# Substitutions in a minibinder against a Chloroflexota sigma-24 factor

The target was the ECF subfamily RNA polymerase sigma-24 factor from Chloroflexota.

Target sequence: MIRRAQQSDPQALSAIYERYAPDIYRYIYFRVNDHELARDLQSDVFVRMLEGIDRYEDRGWSISSWLYRIAHDRMVDVLRRRERMPMISLDMWVEQIEDPRENDIDVSAQRAGLERALSQINPIQAQVLRLRYIYDLSIAETARQMGRSEGSIKSLQYRAQQSLGRVLEQMDREAAQRGEGFSFA

Starting binder sequence: SFEELKELWKKVKSAHDELREVQEELAAAEADDEDAEDLKEEIEDLEEIIDPLMPPFIDAVAIDLAQ

This is the structural model for those sequences.
């Protein structure tokens, strides 16, 4: 399939798009929370894929990893120009993009749920969690974005992780008292 | 899914609890102590355990809370 796509076979190119476009959209939308921007960035990813597929080499990097790299770089460029989002590192090519997802779950509802939990945490600590683990910034990049030392970011990160754990345990305890199925224990 | 979230949380919590203990030991140690350097290395090792667990944990939390 990829070899045929490298030869500009329309069916192979369409199959790659159909396979990965929904995943790319969800990746971007979870991060930007903007339907129109996410659609625009998704389209730009696949335009860039068409421009570069003939140079793609499978050197231990899957095509999905390459598509996510394009998505990350394009998302960061657009959001930095608009000043809506922090820098994201080149290290963002992590294999989690291959994980199965439930098609019934609204990505907007997923992000909103996470943000409700984060709203119960010190805002600076919550921001460290977003930059480090949602936007996949390094310690150094997070420090630059927040105007803090790397040591300060490590301290905030540790406290943020503990605070998030306590919030989730409290939410689990409350759900158990009401007989709901949500549980962390 | 739900069991996977519980397993991820257990791993994250266990590593956090251990990290807290080591950080408390480091705070009690003298700055130029050889034990302090060993504790700093152990902290880095625990951070390397925690960091790759956090993205899938955050994803699992987001999925679970959406329901």
């Amino acid at each position: 399939m990829i070899r045929r796509a490298q030869q500009s076979d329309p069916q192979a190119l369409s199959a790659i798009y159909e396979r990965y476009a929904p995943d790319i959209y969800r990746y971007i939308y979870f991060r930007v929370n903007d339907h129109e921007l996410a659609r625009d960035l998704q389209s730009d990813v696949f335009v860039r894929m068409l421009e570069g597929i003939d140079r793609y080499e499978d050197r231990g990097w899957s095509i999905s990893s390459w598509l996510y790299r394009i998505a990350h770089d394009r998302m960061v460029d657009v959001l930095r120009r608009r000043e809506r989002m922090p820098m994201i590192s080149l290290d963002m090519w992590v294999e989690q993009i291959e994980d199965p997802r439930e098609n019934d779950i609204d990505v907007s509802a997923q992000r909103a749920g996470l943000e409700r939990a984060l709203s119960q945490i010190n805002p600076i600590q919550a921001q460290v969690l977003r930059l480090r683990y949602i936007y996949d910034l390094s310690i150094a990049e997070t420090a630059r974005q927040m105007g803090r030392s790397e040591g300060s970011i490590k301290s905030l990160q540790y406290r943020a992780q503990q605070s998030l754990g306590r919030v989730l345990e409290q939410m689990d305890r409350e759900a158990a008292q009401r007989g709901e199925g949500f549980s962390f224990a | 899914s739900f069991e996977e979230l519980k397993e991820l949380w257990k791993k994250v919590k266990s590593a956090h609890d251990e990290l807290r203990e080591v950080q408390e030991e480091l705070a009690a140690a003298e700055a130029d102590d050889e034990d302090a350097e060993d504790l700093k290395e152990e902290i880095e090792d625990l951070e390397e355990i925690i960091d790759p667990l956090m993205p899938p944990f955050i994803d699992a939390v987001a999925i679970d809370l959406a329901q």

All structures and binding effects described here are model predictions, and experiments might show otherwise.

## Leu19Pro

Bearing the Leu19Pro substitution in helix 1, the binder was predicted to bind less strongly than the template (the best design so far, initially the starting sequence). Neither could be placed reliably on the target. Proline lacks a backbone amide hydrogen and may have disrupted the helix. Leu19 was retained.

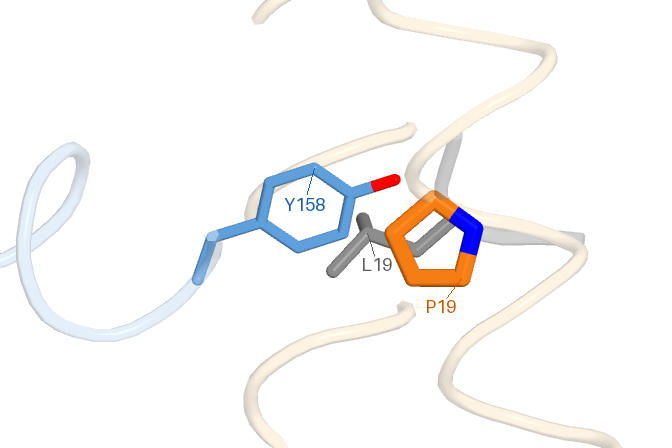
Leu19Pro near target Tyr158, with the old side chain in gray, the new one in orange and target residues in blue. The close-ups each come from a single predicted structure, whose polar contacts are dashed; only those that persist from model to model count as bonds in the text.

## Lys10Glu + Ile58Trp

With Lys10Glu + Ile58Trp, predicted binding came out weaker than for the template, and neither substitution was kept. The pair reversed a charge in helix 1 and added a bulky ring to helix 2. Without a dependable binding pose, the cause remained unclear.

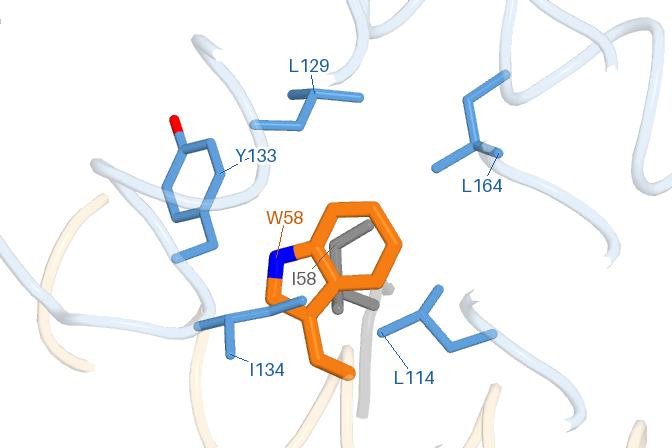
Ile58Trp with target Leu114, Leu129, Tyr133, Ile134 and Leu164.

## Met54Gln

The Met54Gln mutant showed diminished target binding in the prediction and was discarded. Replacing methionine with a polar amide may have cost helix 2 useful hydrophobic surface, although the binder's placement was too uncertain to confirm this.

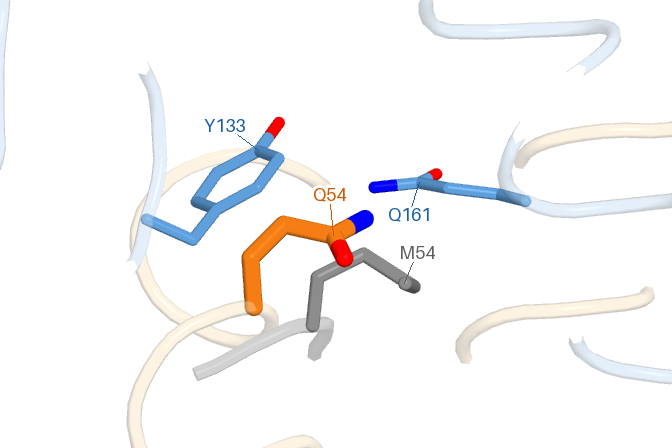
Met54Gln with target Tyr133 and Gln161.

## Leu19Phe

Bearing Leu19Phe, the binder was predicted to bind with essentially unchanged strength, and the template stood. The pose remained unresolved. Unlike proline, phenylalanine preserves both a large hydrophobic side chain and backbone hydrogen bonding, which may explain why it was tolerated.

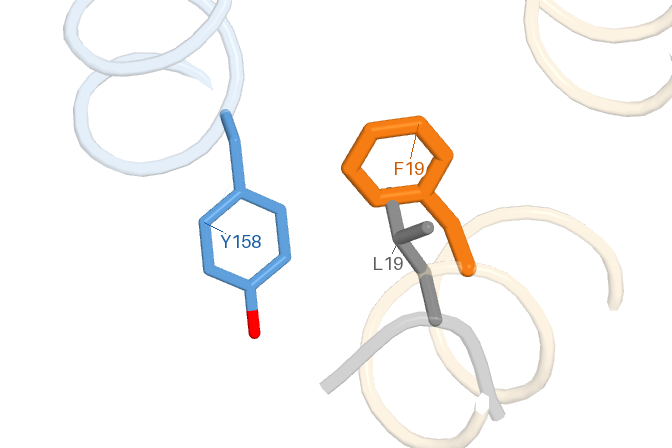
Leu19Phe beside target Tyr158.

## Leu65Val

With Leu65Val, computed binding was weaker than for the template, so Leu65 stayed. No trustworthy contacts were available for comparison. Valine is shorter and less favorable in helices than leucine, and either property could have mattered near the end of helix 2.

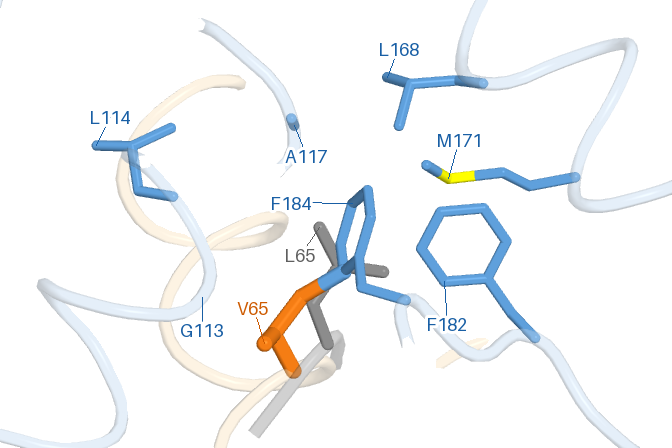
Leu65Val with target residues including Gly113, Leu114, Ala117, Leu168 and Met171.

## Lys6Phe + Ala62Pro

In the Lys6Phe + Ala62Pro mutant, predicted binding was diminished, and the pair was dropped. An aromatic ring replaced a charge in helix 1, while proline entered helix 2. Helix distortion was plausible, but the binding mode was undefined and the two effects were not separated.

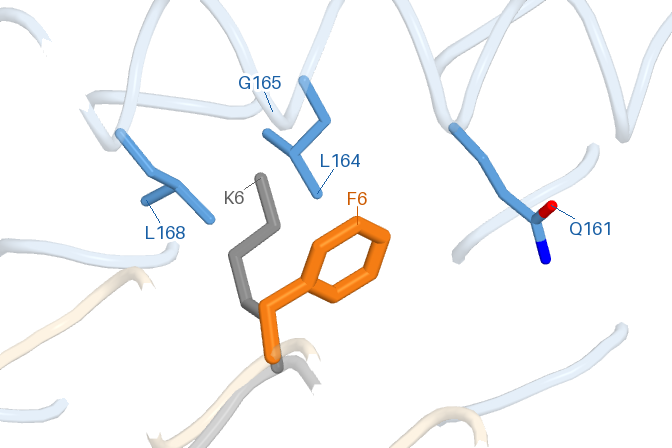
Lys6Phe with target Gln161, Leu164, Gly165 and Leu168, the old binder superimposed on the new pose.

## Phe57Lys

Carrying Phe57Lys, the binder was expected to bind less strongly, and the template was unchanged. A charged side chain may have been a poor replacement for a hydrophobic one at this helix 2 position, though no reliable complex supported that inference.

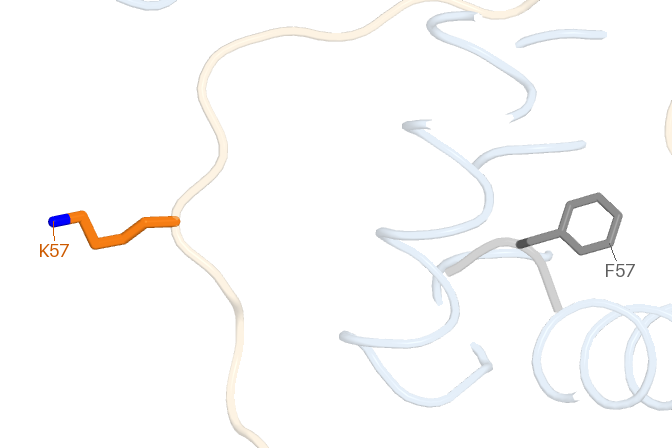
Phe57Lys, with the old binder superimposed on the new pose and no target residue near enough to draw.

## Ile58Tyr + Ile63Pro

With Ile58Tyr + Ile63Pro, modelled binding came out weaker, and both isoleucines were retained. Either the larger, more polar ring or the proline could have disturbed helix 2. The pose was again too uncertain to tell.

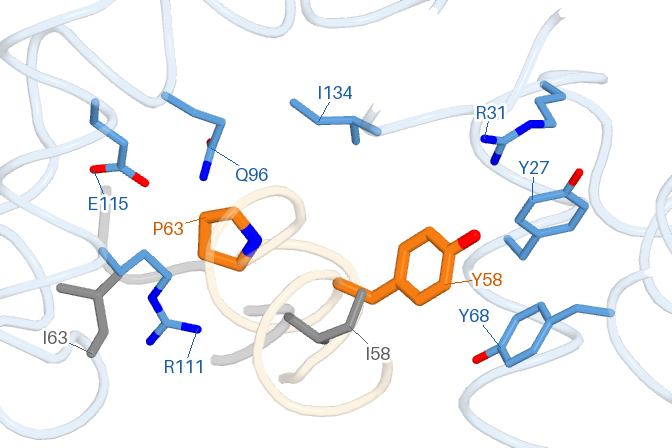
Ile58Tyr + Ile63Pro with target residues including Tyr27, Arg31, Arg111 and Ile134, the old binder superimposed on the new pose.

## Pro55Thr

The Pro55Thr mutant showed enhanced predicted binding and became the template. For the first time, the binder adopted a credible pose, in which Thr55 only grazed target Tyr133. So light a contact seemed unlikely to explain the gain alone. Removing proline restored a backbone amide hydrogen and may have let helix 2 present its neighboring side chains more favorably.

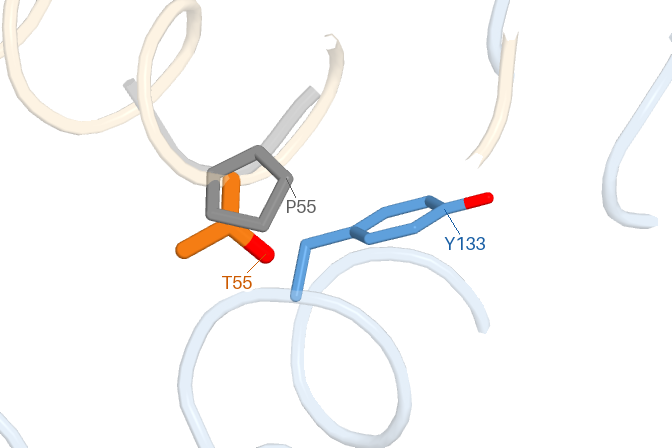
Pro55Thr beside target Tyr133.

## Gln23Glu + Met54Phe

Bearing Gln23Glu + Met54Phe, the binder was predicted to bind less strongly than the Pro55Thr template, which was kept. Binder Gln23 had hydrogen-bonded to and rested against target Tyr158, whereas Glu23 made no persistent target contact. Phe54 preserved the methionine's packing against target Tyr133 and Gln161 and also reached Leu129.

Elsewhere, binder Glu47 gained a salt bridge to target Lys154. However, binder Leu5 and Trp9 lost their contacts with target Phe184, and Trp9 no longer packed against target Glu169. The losses along helix 1 may have outweighed the gains, but could not be assigned to either substitution.

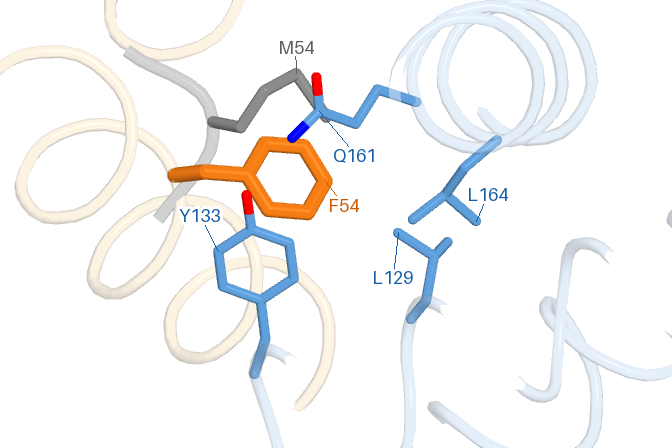
Met54Phe with target Leu129, Tyr133, Gln161 and Leu164.

## Phe57Leu

With Phe57Leu, predicted binding came out stronger, and this variant became the template. The contacts did not explain the improvement. Phe57 had lain against target Leu168, while Leu57 had no stable partner on the target. Binder Trp9 also lost its hydrogen bond to the target Phe184 backbone, and binder Ile63 its contact with target Gln110. Together with the earlier lysine result, this suggested a preference for a moderately sized hydrophobic residue.

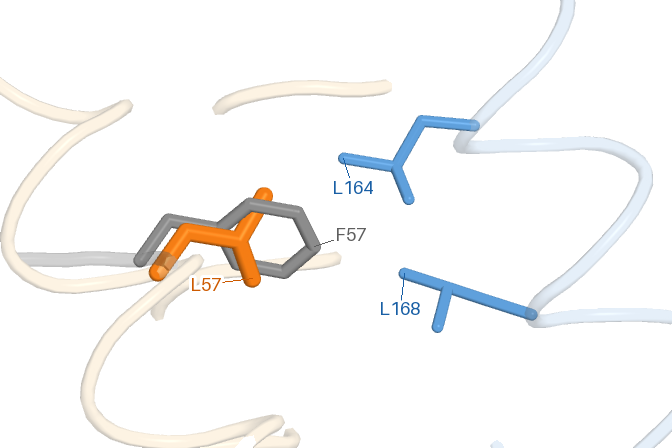
Phe57Leu with target Leu164 and Leu168.

## Phe2Val + Arg20Tyr

For the Phe2Val + Arg20Tyr mutant, computed binding was diminished, and neither substitution was adopted. Val2 still contacted target Phe182, as Phe2 had, but offered less hydrophobic surface. Binder Arg20 had brushed target Tyr158 and Gln162, whereas Tyr20 brushed only Tyr158. These small differences did not identify which helix 1 substitution was responsible.

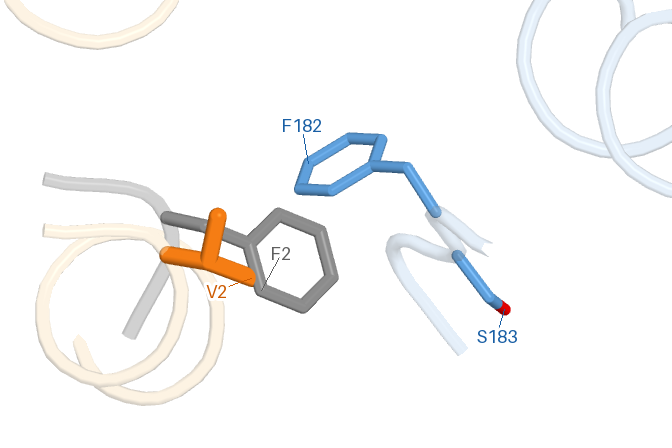
Phe2Val with target Phe182 and Ser183.

## Lys6Met + Ile58Leu

Bearing Lys6Met + Ile58Leu, the binder was predicted to bind more strongly, and both substitutions entered the template. Lys6 had made no lasting target contact, while Met6 packed against target Asp172. Leu58 retained the isoleucine's contacts with target Leu114 and Tyr133 and added Ile134, possibly because its different branching fitted this hydrophobic patch better.

Binder Trp9 and Leu57 also came to rest on target Leu168, and binder Phe2 on target Met171. Binder Val61 left target Leu168, and binder His16 lost a hydrogen bond to target Gln161. Broader nonpolar packing probably accounted for the gain, although neither substitution was examined alone.

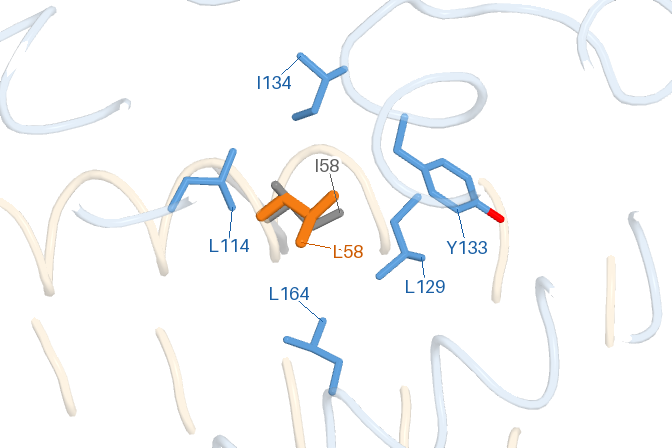
Ile58Leu with target Leu114, Leu129, Tyr133, Ile134 and Leu164.

## Phe2Met + Asp59Lys

With Phe2Met + Asp59Lys, predicted binding was about equal to that of the template, which stayed in place. Met2 kept the phenylalanine's contacts with target Met171 and Asp172 and added Ala175, while binder Met6 gained target Leu168. In helix 2, Lys59 packed against target Phe30, which Asp59 had only skimmed, but brought positive charge close to target Arg31. Repulsion may have offset the added packing.

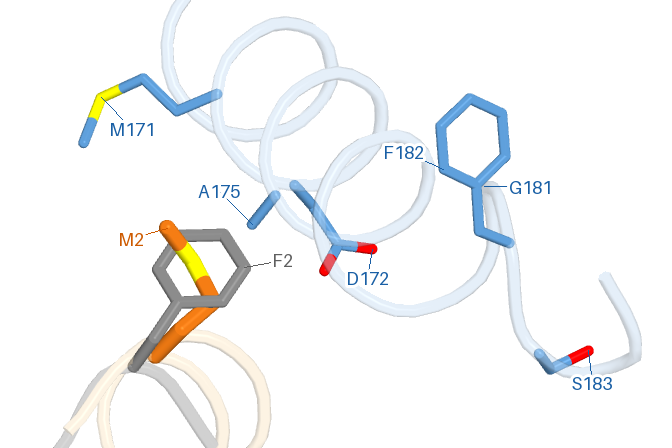
Phe2Met with target residues including Met171, Asp172, Ala175 and Phe182.

## Phe2Met + His16Gln

The Phe2Met + His16Gln mutant showed diminished binding in the model and was not carried forward. Here Met2 contacted target Met171 but not Asp172. Binder His16 had hydrogen-bonded to the target Tyr158 backbone and packed against Tyr158, Gln161 and Gln162. Gln16 formed hydrogen bonds to the two glutamines but lost that packing, and binder Leu19 also disengaged from target Tyr158.

New contacts of binder Met6 with target Leu168 and Glu169, and of binder Val61 with target Leu114, evidently did not compensate. Because Phe2Met had been tolerated alongside Asp59Lys, loss of the histidine ring was the likelier cause, though it was not isolated.

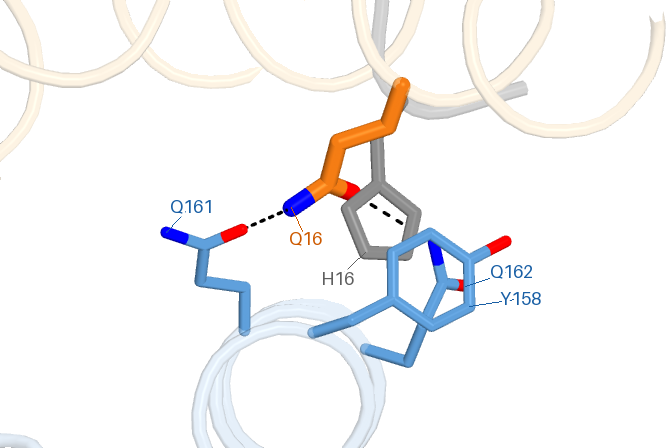
His16Gln with target Tyr158, Gln161 and Gln162.

## Final design and interface preferences

The best design carried Lys6Met + Pro55Thr + Phe57Leu + Ile58Leu. It had a confidently modelled interface and far stronger predicted binding than the starting binder.

Final binder sequence: SFEELMELWKKVKSAHDELREVQEELAAAEADDEDAEDLKEEIEDLEEIIDPLMTPLLDAVAIDLAQ

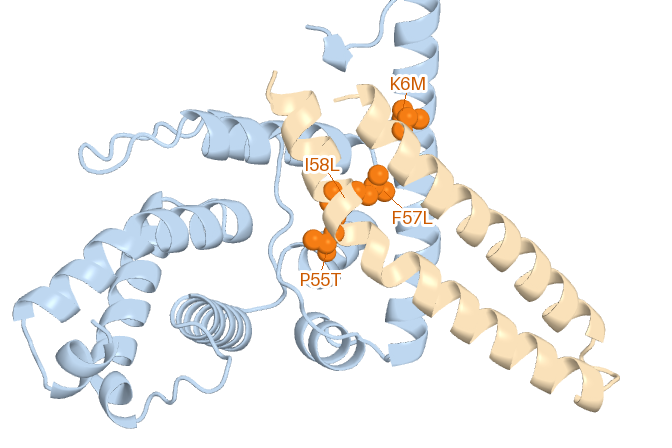
The final complex, with the target in pale blue, the binder in pale orange and side chains differing from the start as orange spheres.

The predictions favored a largely hydrophobic face spanning both binder helices. In helix 1, Phe2 lay against target Met171 and Asp172, Met6 against Asp172, and Leu5 and Trp9 against Leu168. Binder Trp9 also covered target Gly165 and hydrogen-bonded to Glu169, which formed a salt bridge with binder Lys13. Target Tyr158 was met by a hydrogen-bonding ring at binder position 16 and a hydrophobic side chain at 19.

In helix 2, binder Asp51 supplied a negative charge for target Arg132 and a hydrogen bond to Tyr133. Binder Met54 packed against that tyrosine, and Thr55 hydrogen-bonded to its backbone. Medium-sized aliphatic residues were favored beyond these: Leu57 against target Leu168, Leu58 against Leu114, Tyr133 and Ile134, and Leu65 against Gly113, Ala117 and Met171. Binder Ala62, Ile63 and Ala66 gathered around target Gln110.

The predictions disfavored proline at binder positions 19 and 55, glutamine at 54, lysine at 57 and valine at 65, although all were assessed in designs lacking a reliable pose. Paired substitutions argued more tentatively against aromatic residues at 58, proline at 62 or 63, replacement of His16, and positive charge near target Arg31.